Minibinder variants against a phage head-tail adaptor

The target was a phage head-tail adaptor: MGIGGNKSAVIQTAKVSKNKIGEPEKSYVDAVTSLKGWLDLLDGDSKHTTFNAKIQESTHIFLCDYVELQYKVEGKPDEKITPENSRMIIDGEIYEVKMYDDPMGMHEHLEIYLKYTGGR

The starting minibinder was: PTNEEYVEALVKTGHPNAPIVEYLVKAKKEYEKMAEVAPGDEAKLYRFEALRSQRLINQFASR

Modelled complex:
């Protein structure tokens, strides 16, 4: 059974293209939709018990059932969803992803570390 | 109280966080197993991961 959640999230991946005047333009497309999970503030003490700078930089954690972090690219092999090429949308708010953690690679749940900066 | 006692109490009360706390407890146990067999510096990293899992357990078990 799933772990449930208090929020439903979307993972979006970045696509870079050119606008009408030939300049690079970044857009986001939905890669994972309706991802149920538990969004909470990170406890300051939890940050202090780790060497991981990405966790130290995070403001929130999102806990959810395991999902494959891959996105289809038309005409190409599937690409991996990474913190650098993605963002999360939760309740209409944009979160920067700092880390996707699958503890011990067990594929049971994900611990997604997020930073909220007011809608980048 | 032990983490197993936390999970048992949450399940008995029908607490919605029970499943995620159960998963966090499982993850902590796996980190502890790795800490027991890993070389010194690597074992230290697994112990930190286990501590982080425990902080999350406490955070979600108390809600």
């Amino acid at each position: 059974m799933g772990i449930g959640g208090n929020k439903s999230a979307v993972i979006q991946t970045a696509k870079v293209s050119k606008n009408k005047i030939g300049e690079p333009e970044k857009s986001y497309v939905d890669a994972v939709t309706s991802l149920k999970g538990w969004l909470d503030l990170l406890d300051g003490d939890s940050k202090h018990t780790t060497f991981n700078a990405k966790i130290q930089e995070s403001t929130h954690i999102f806990l959810c059932d395991y999902v494959e972090l891959q996105y289809k690219v038309e005409g190409k092999p599937d690409e991996k969803i990474t913190p650098e090429n993605s963002r999360m949308i939760i309740d209409g708010e944009i979160y920067e992803v700092k880390m996707y953690d699958d503890p011990m690679g067990m594929h049971e749940h994900l611990e997604i570390y997020l930073k909220y900066t007011g809608g980048r | 109280p032990t983490n197993e006692e936390y999970v048992e109490a949450l399940v008995k009360t029908g607490h919605p966080n029970a499943p995620i706390v159960e998963y966090l407890v499982k993850a902590k146990k796996e980190y502890e197993k790795m800490a027991e067999v890993a070389p010194g510096d690597e074992a230290k990293l697994y112990r930190f991961e286990a501590l982080r899992s425990q902080r999350l357990i406490n955070q979600f078990a108390s809600r």

Every structure and binding outcome described here was computed, not measured.

Round 1 tried Leu45Arg in the binder's third helix, where the leucine had no steady contact with the target. The edit weakened predicted binding, and the starting design remained the baseline, the best design so far. The variant could not be placed confidently on the target, so contacts did not explain the loss.

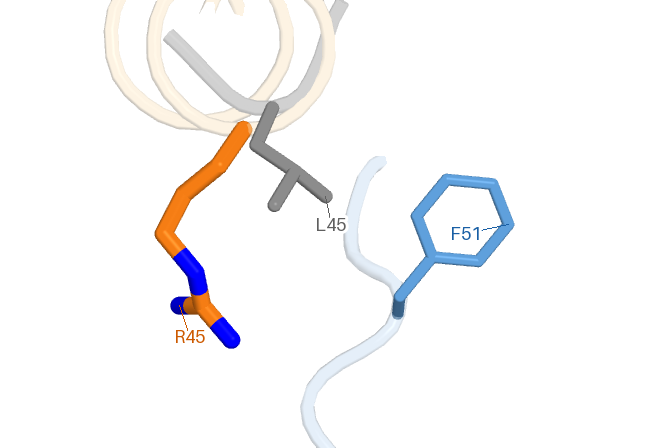
Leu45Arg is overlaid on the baseline pose, with the old side chain in gray, the new one in orange and target Phe51 in blue. Only one of the repeated predictions is pictured each time, with dashes for its possible hydrogen bonds; the text follows the consensus of the predictions, so the two can differ.

Round 2 combined Met34Phe/Lys44Arg/Phe60Trp. Binder Met34 and Lys44 had no steady partners, while Phe60, in helix 3, rested against target Trp38, Asp40 and Leu63. The predicted outcome was a large loss of affinity, with no reliable pose. Tryptophan may have been too bulky there, though the other edits could also have contributed.

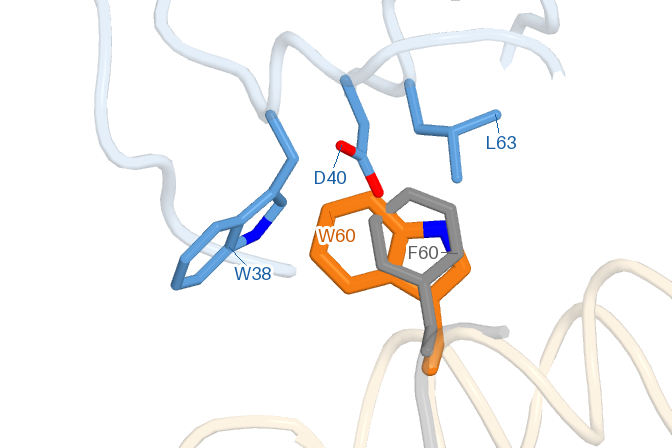
Phe60Trp is shown with target Trp38, Asp40 and Leu63.

Round 3 made Leu24Ser in helix 2, where the leucine lay against target Leu63. Under this edit, the modelled interface became much weaker. No dependable pose emerged, but a small, polar serine was probably a poor substitute in a hydrophobic contact between two leucines.

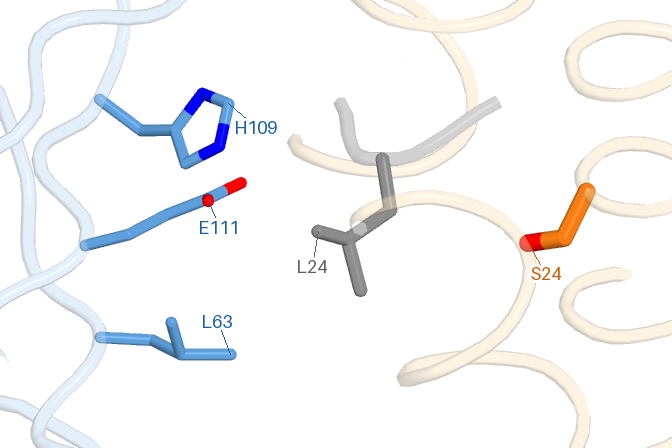
Leu24Ser is overlaid on the baseline pose with target Leu63, His109 and Glu111.

Round 4 tried Leu24Phe/Arg55Lys/Phe60Ile. On the target, the leucine touched Leu63, the arginine Asp45, Ser46 and Thr49, and the phenylalanine Trp38, Asp40 and Leu63. The set underperformed the baseline in the predictions, and its placement was uncertain. Each edit preserved hydrophobicity or charge, which suggested that shape mattered at one or more of these sites.

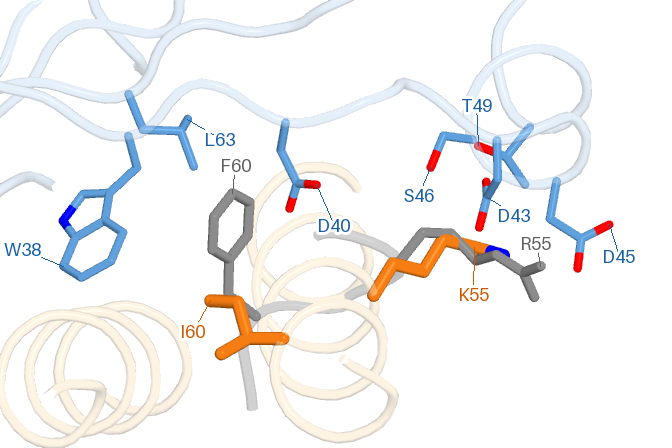
Arg55Lys/Phe60Ile is shown with target Trp38, Asp40, Asp45, Ser46, Thr49 and Leu63.

Round 5 made Leu45Phe, replacing the helix 3 leucine that lacked a steady partner. This weakened predicted binding sharply. With no trustworthy pose and no old contact to lose, the cause was unclear.

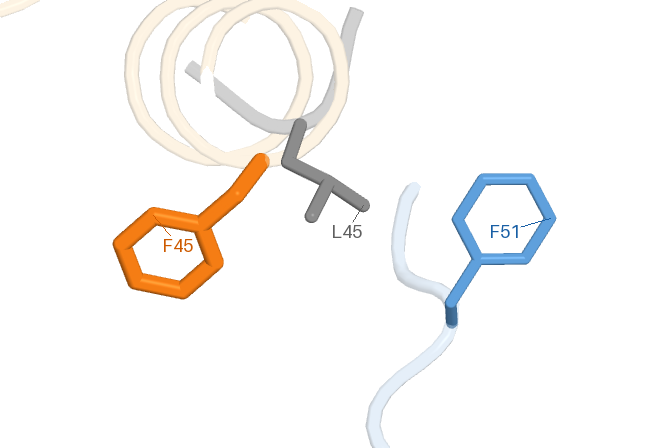
Leu45Phe is overlaid on the baseline pose with target Phe51.

Round 6 changed helix 2 with Ile20Tyr/Ala27Ser/Glu30Asp. Only the isoleucine had steady partners, target Trp38 and Leu63. The computed result was a large drop in affinity, without a convincing pose. Tyrosine may have crowded that hydrophobic patch, or serine and aspartate, both poorer helix formers than the residues they replaced, may have loosened the helix.

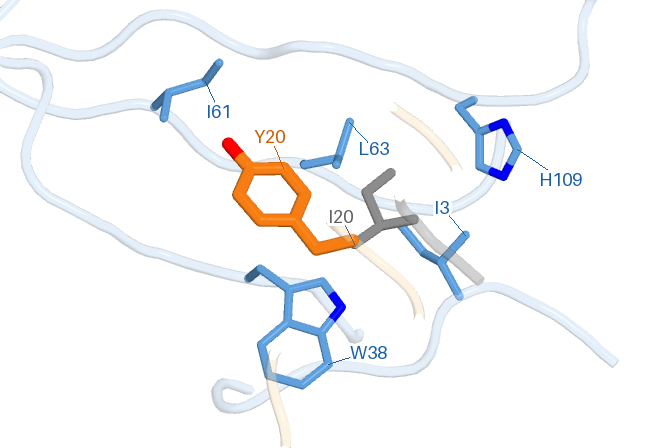
Ile20Tyr is shown with target Ile3, Trp38, Ile61, Leu63 and His109.

Round 7 tried Tyr31Ile in helix 2, where the tyrosine grazed target Pro103 and Met104. With this edit, the modelled interface became stronger, and the variant became the baseline. The isoleucine only brushed target Met106, while distant binder Arg63 gained a hydrogen bond to the backbone of target Leu41. A small shift in how the binder sat may have helped, since the local contacts explained little.

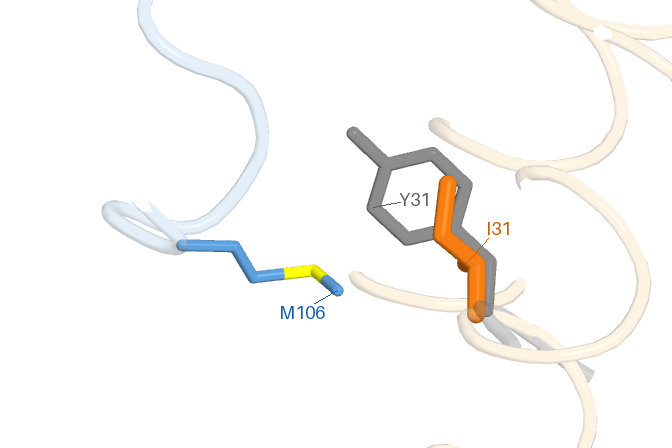
Tyr31Ile is shown with target Met106, with the old binder overlaid on the new pose.

Round 8 combined Pro16Met/Glu49Trp/Gln59Tyr. The proline, in a loop, grazed target Trp38. In helix 3, the glutamate lay against target Pro103 and Met104, near the like charges of Asp101 and Glu111. The glutamine hydrogen-bonded to target Asp40 and Ser46 and to the backbone of Leu41 and Asp43. The set ranked far below the baseline in predicted binding and had no reliable pose. Disrupting the glutamine's network was a plausible cause, though this round did not isolate it.

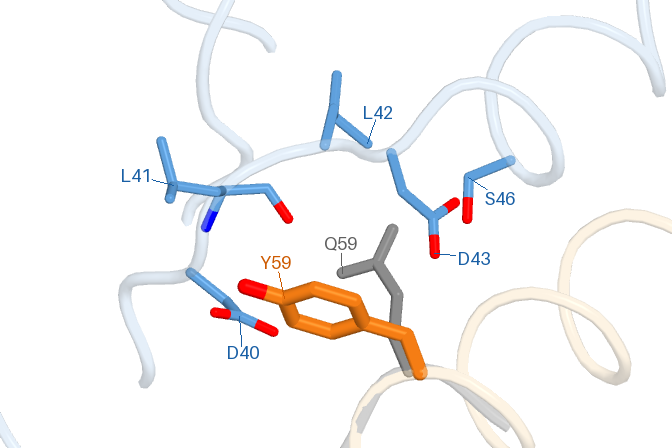
Gln59Tyr is overlaid on the baseline pose with target Asp40, Leu41, Asp43 and Ser46.

Round 9 tried Leu24Val/Leu45Gly/Gln59Ile. Binder Leu24 touched target Leu63, binder Leu45 now touched target Met104, and the glutamine held its hydrogen-bond network. Together the edits greatly weakened predicted binding, leaving the placement unresolved. Any could have hurt: valine has less reach, glycine destabilizes helices, and isoleucine's side chain cannot form hydrogen bonds.

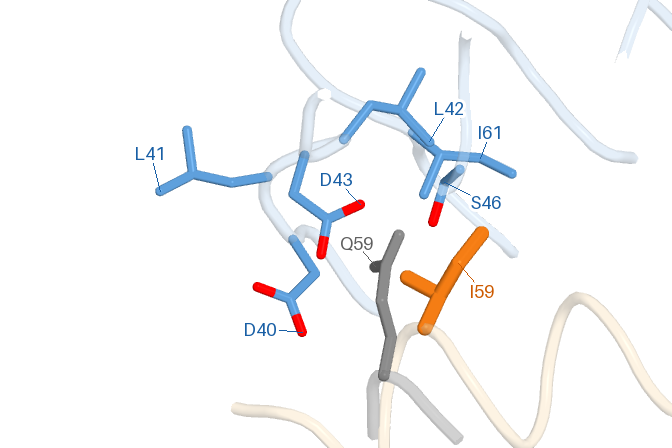
Gln59Ile is shown with target Asp40, Leu41, Asp43, Ser46 and Ile61.

Round 10 made Gln59Asn alone, at the glutamine bonded to target Asp40, Leu41, Asp43 and Ser46. The predicted outcome was a loss of affinity. Asparagine made only glancing contact with target Asp40, Asp43 and Ser46. It carries the same amide on a chain one carbon shorter, so the network probably depended on reach.

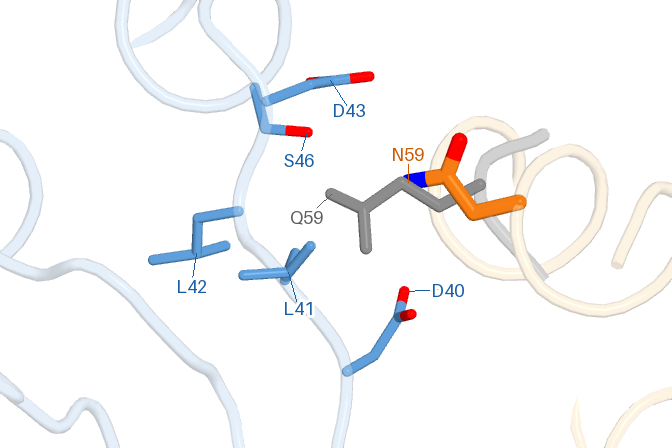
Gln59Asn is shown with target Asp40, Leu41, Leu42, Asp43 and Ser46.

Round 11 tried Leu45Phe on the current baseline, where the leucine rested against target Met104. Under this edit, the modelled interface became far weaker, with no dependable pose. As in round 5, a rigid aromatic ring seemed ill suited to this position.

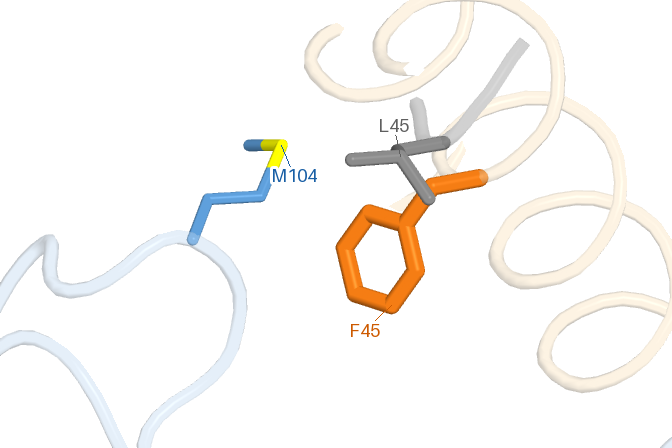
Leu45Phe is shown with target Met104.

Round 12 made Phe60Tyr, at the ring lying against target Trp38, Asp40 and Leu63. The variant fell far short of the baseline in the predictions and could not be placed with confidence. Tyrosine adds only a hydroxyl, which may have lacked room or been costly to bury without a partner.

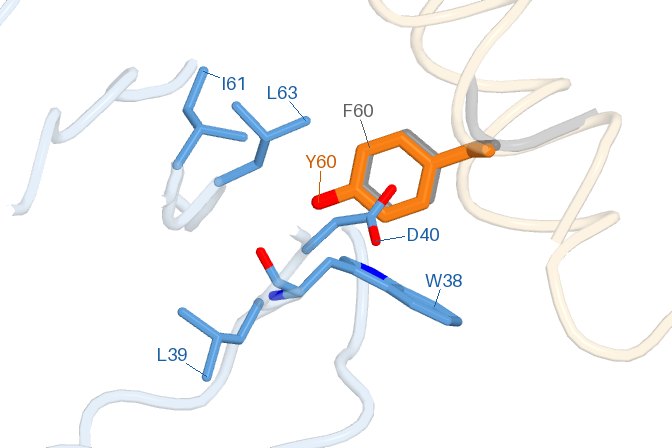
Phe60Tyr is overlaid on the baseline pose with target Trp38, Asp40, Ile61 and Leu63.

Round 13 combined Pro16Lys/Leu51Ile/Arg63Val. The proline brushed target Trp38, and the helix 3 leucine touched target Thr49. The terminal arginine formed a salt bridge with target Asp40 and a hydrogen bond to the backbone of target Leu41. The prediction was a large loss of affinity, with no clear pose. Valine's side chain can make neither polar interaction, which may account for part of the loss.

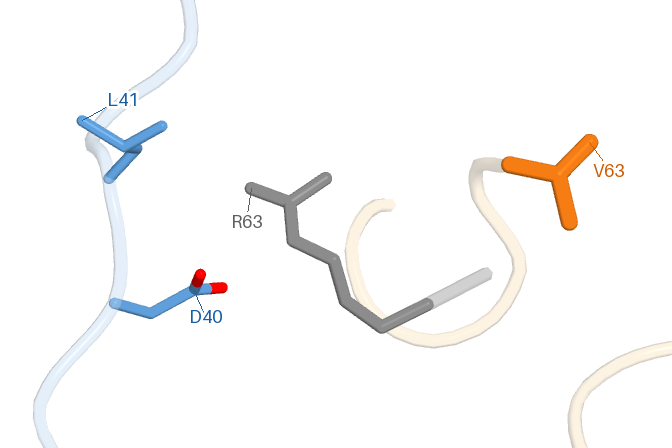
Arg63Val is overlaid on the baseline pose with target Asp40 and Leu41.

Round 14 tried Asn17His in helix 2, where the asparagine lightly touched target Trp38. The edit severely weakened predicted binding. No reliable pose resulted, and such a faint original contact did not explain so large an effect.

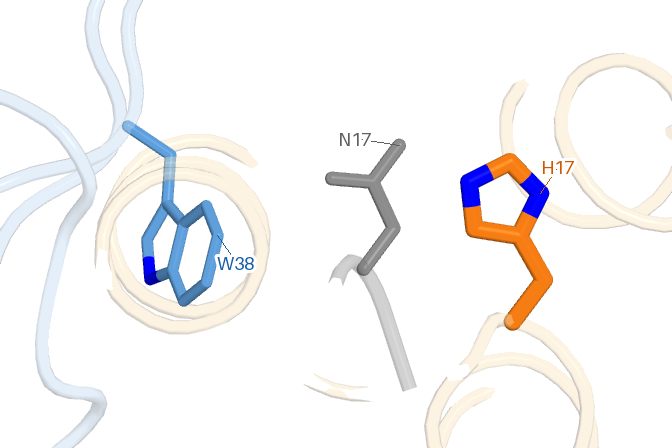
Asn17His is overlaid on the baseline pose with target Trp38.

Round 15 made Thr2Ser/Pro16Glu/Arg52Lys. The loop threonine had no steady partner, and the proline grazed target Trp38. The helix 3 arginine touched target Thr49, formed salt bridges with Asp101 and Glu111, and hydrogen-bonded to Tyr113. The computed outcome was a steep fall in affinity, with uncertain placement. Lysine may have failed to span the partners of arginine's broad guanidinium group, although every set that replaced binder Pro16 also fared badly.

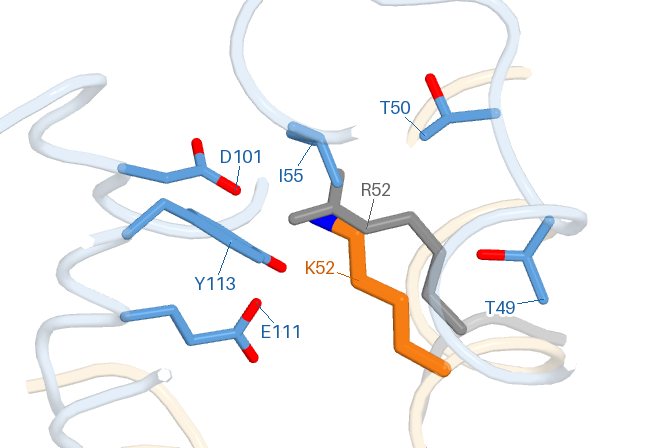
Arg52Lys is overlaid on the baseline pose with target Thr49, Asp101, Glu111 and Tyr113.

Round 16 tried Arg63Lys, at the arginine that engaged target Asp40 and the Leu41 backbone. With lysine there, the modelled interface became weaker. The packing and salt bridge with target Asp40 survived, but the backbone hydrogen bond disappeared, suggesting that arginine offered more than its charge.

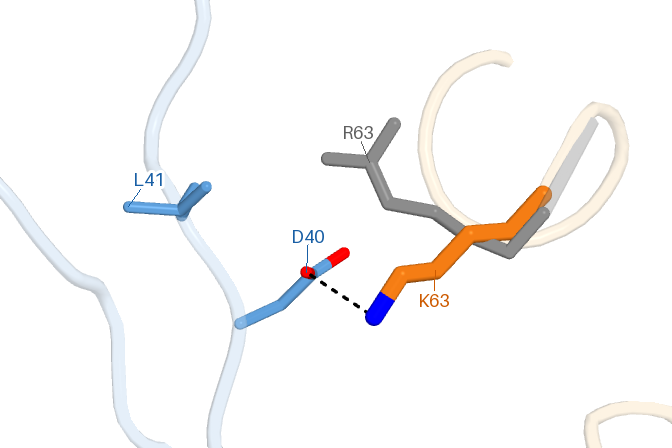
Arg63Lys is shown with target Asp40 and Leu41.

Round 17 made Leu56Trp in helix 3, where the leucine touched only target Ile61. The variant outperformed the baseline in predicted binding and replaced it. Tryptophan lay against target Leu42, Ser46, Ile61, Leu63, Glu111 and Tyr113, and hydrogen-bonded to Glu111. Its large indole probably filled space that leucine had left open while giving the acid a donor, outweighing the lost contact between binder Ile20 and target Leu63.

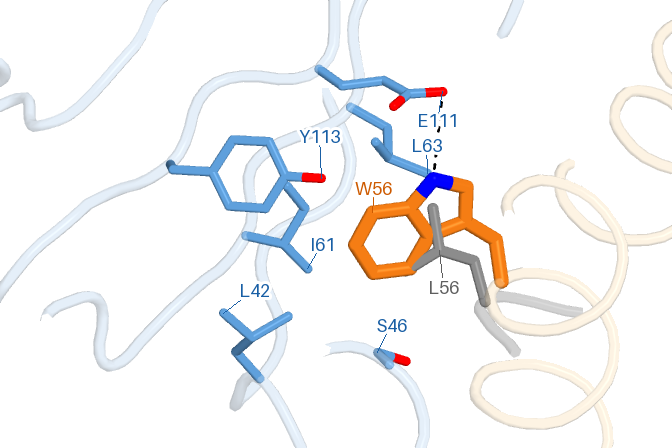
Leu56Trp is shown with target Leu42, Ser46, Ile61, Leu63, Glu111 and Tyr113.

Round 18 combined Phe48Ile/Trp56Phe/Gln59His in helix 3. The phenylalanine grazed target Thr49, the tryptophan held the contacts just described, and the glutamine bonded to target Asp40, Ser46 and the Leu41 backbone. The predicted outcome was a large loss of affinity. Binder Ile48 had no steady partner, and binder Phe56 kept only target Ile61, Glu111 and Tyr113, without the hydrogen bond. Histidine still bonded to target Asp40 and Ser46 but missed the backbone, and binder Arg63 stopped packing against target Asp40. These losses probably added up.

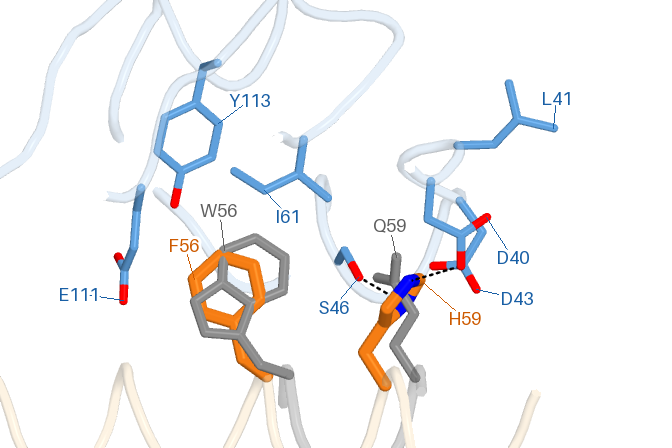
Trp56Phe/Gln59His is shown with target Asp40, Ser46, Ile61, Glu111 and Tyr113.

Round 19 tried Ile31Tyr/Met34Leu/Leu45Arg. The isoleucine brushed target Met106, the helix 2 methionine had no steady partner, and the leucine touched target Met104. Under these edits, the modelled interface became stronger, and all three were kept. The restored tyrosine grazed target Pro103, Met104, Met106 and His109. Binder Leu34 settled against target Met106, the arginine retained the contact with target Met104, and binder Ile20 regained target Leu63. Added hydrophobic packing may have helped, but no single edit could take the credit. Leu45Arg alone had lost in round 1, and removing the tyrosine had won in round 7, so their effects either depended on context or were outweighed here.

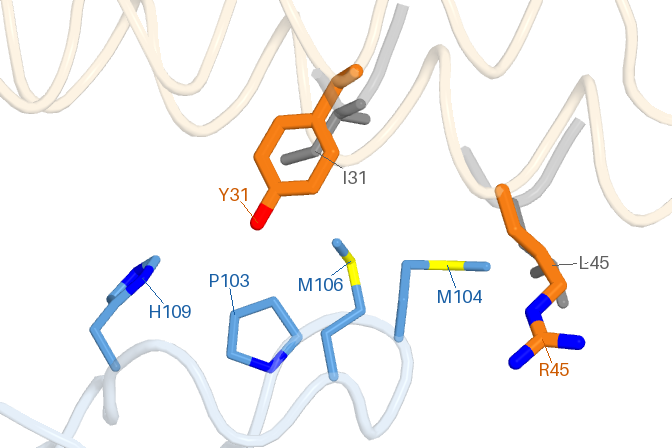
Ile31Tyr/Leu45Arg is shown with target Pro103, Met104, Met106 and His109.

The round 19 design was the best overall, with a confidently modelled interface and predicted binding that ranked far above the start. It differed from the start by Met34Leu/Leu45Arg/Leu56Trp: PTNEEYVEALVKTGHPNAPIVEYLVKAKKEYEKLAEVAPGDEAKRYRFEALRSQRWINQFASR

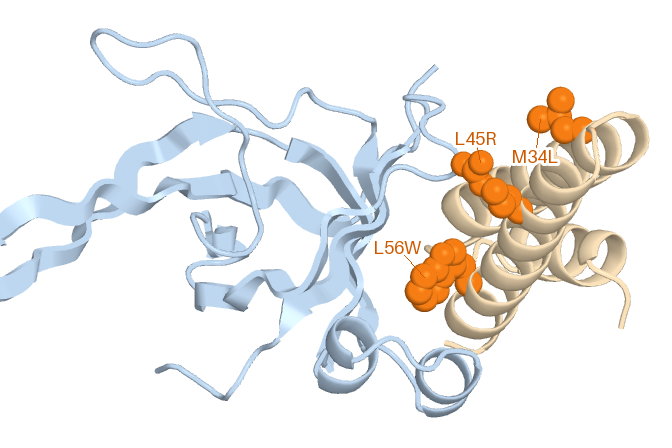
The final complex is shown with the target in pale blue, the binder in pale orange and the side chains that differ from the start as orange spheres.

Against this target, the predictions favored an interface carried mainly by the binder's third helix. Position 56 suited a tryptophan, which covered the hydrophobic surface around target Ile61 and donated a hydrogen bond to target Glu111. Position 59 suited a glutamine, long enough to reach target Asp40, Ser46 and the backbone between them. Position 60 suited a phenylalanine against target Trp38 and Leu63. Binder arginines met the target's acids, Arg52 pairing with target Asp101 and Glu111 and Arg63 with target Asp40, though only Arg63 was tested alone.

Around that core, the best model had hydrophobic support from helix 2: binder Ile20 and Leu24 on target Leu63, binder Tyr23 on target Ile3 and His109, and binder Leu34 on target Met106. The predictions disfavored histidine at binder position 17, serine at 24 and phenylalanine at 45. They also argued against swaps that look conservative, since Gln59Asn, Phe60Tyr and Arg63Lys each weakened predicted binding on its own.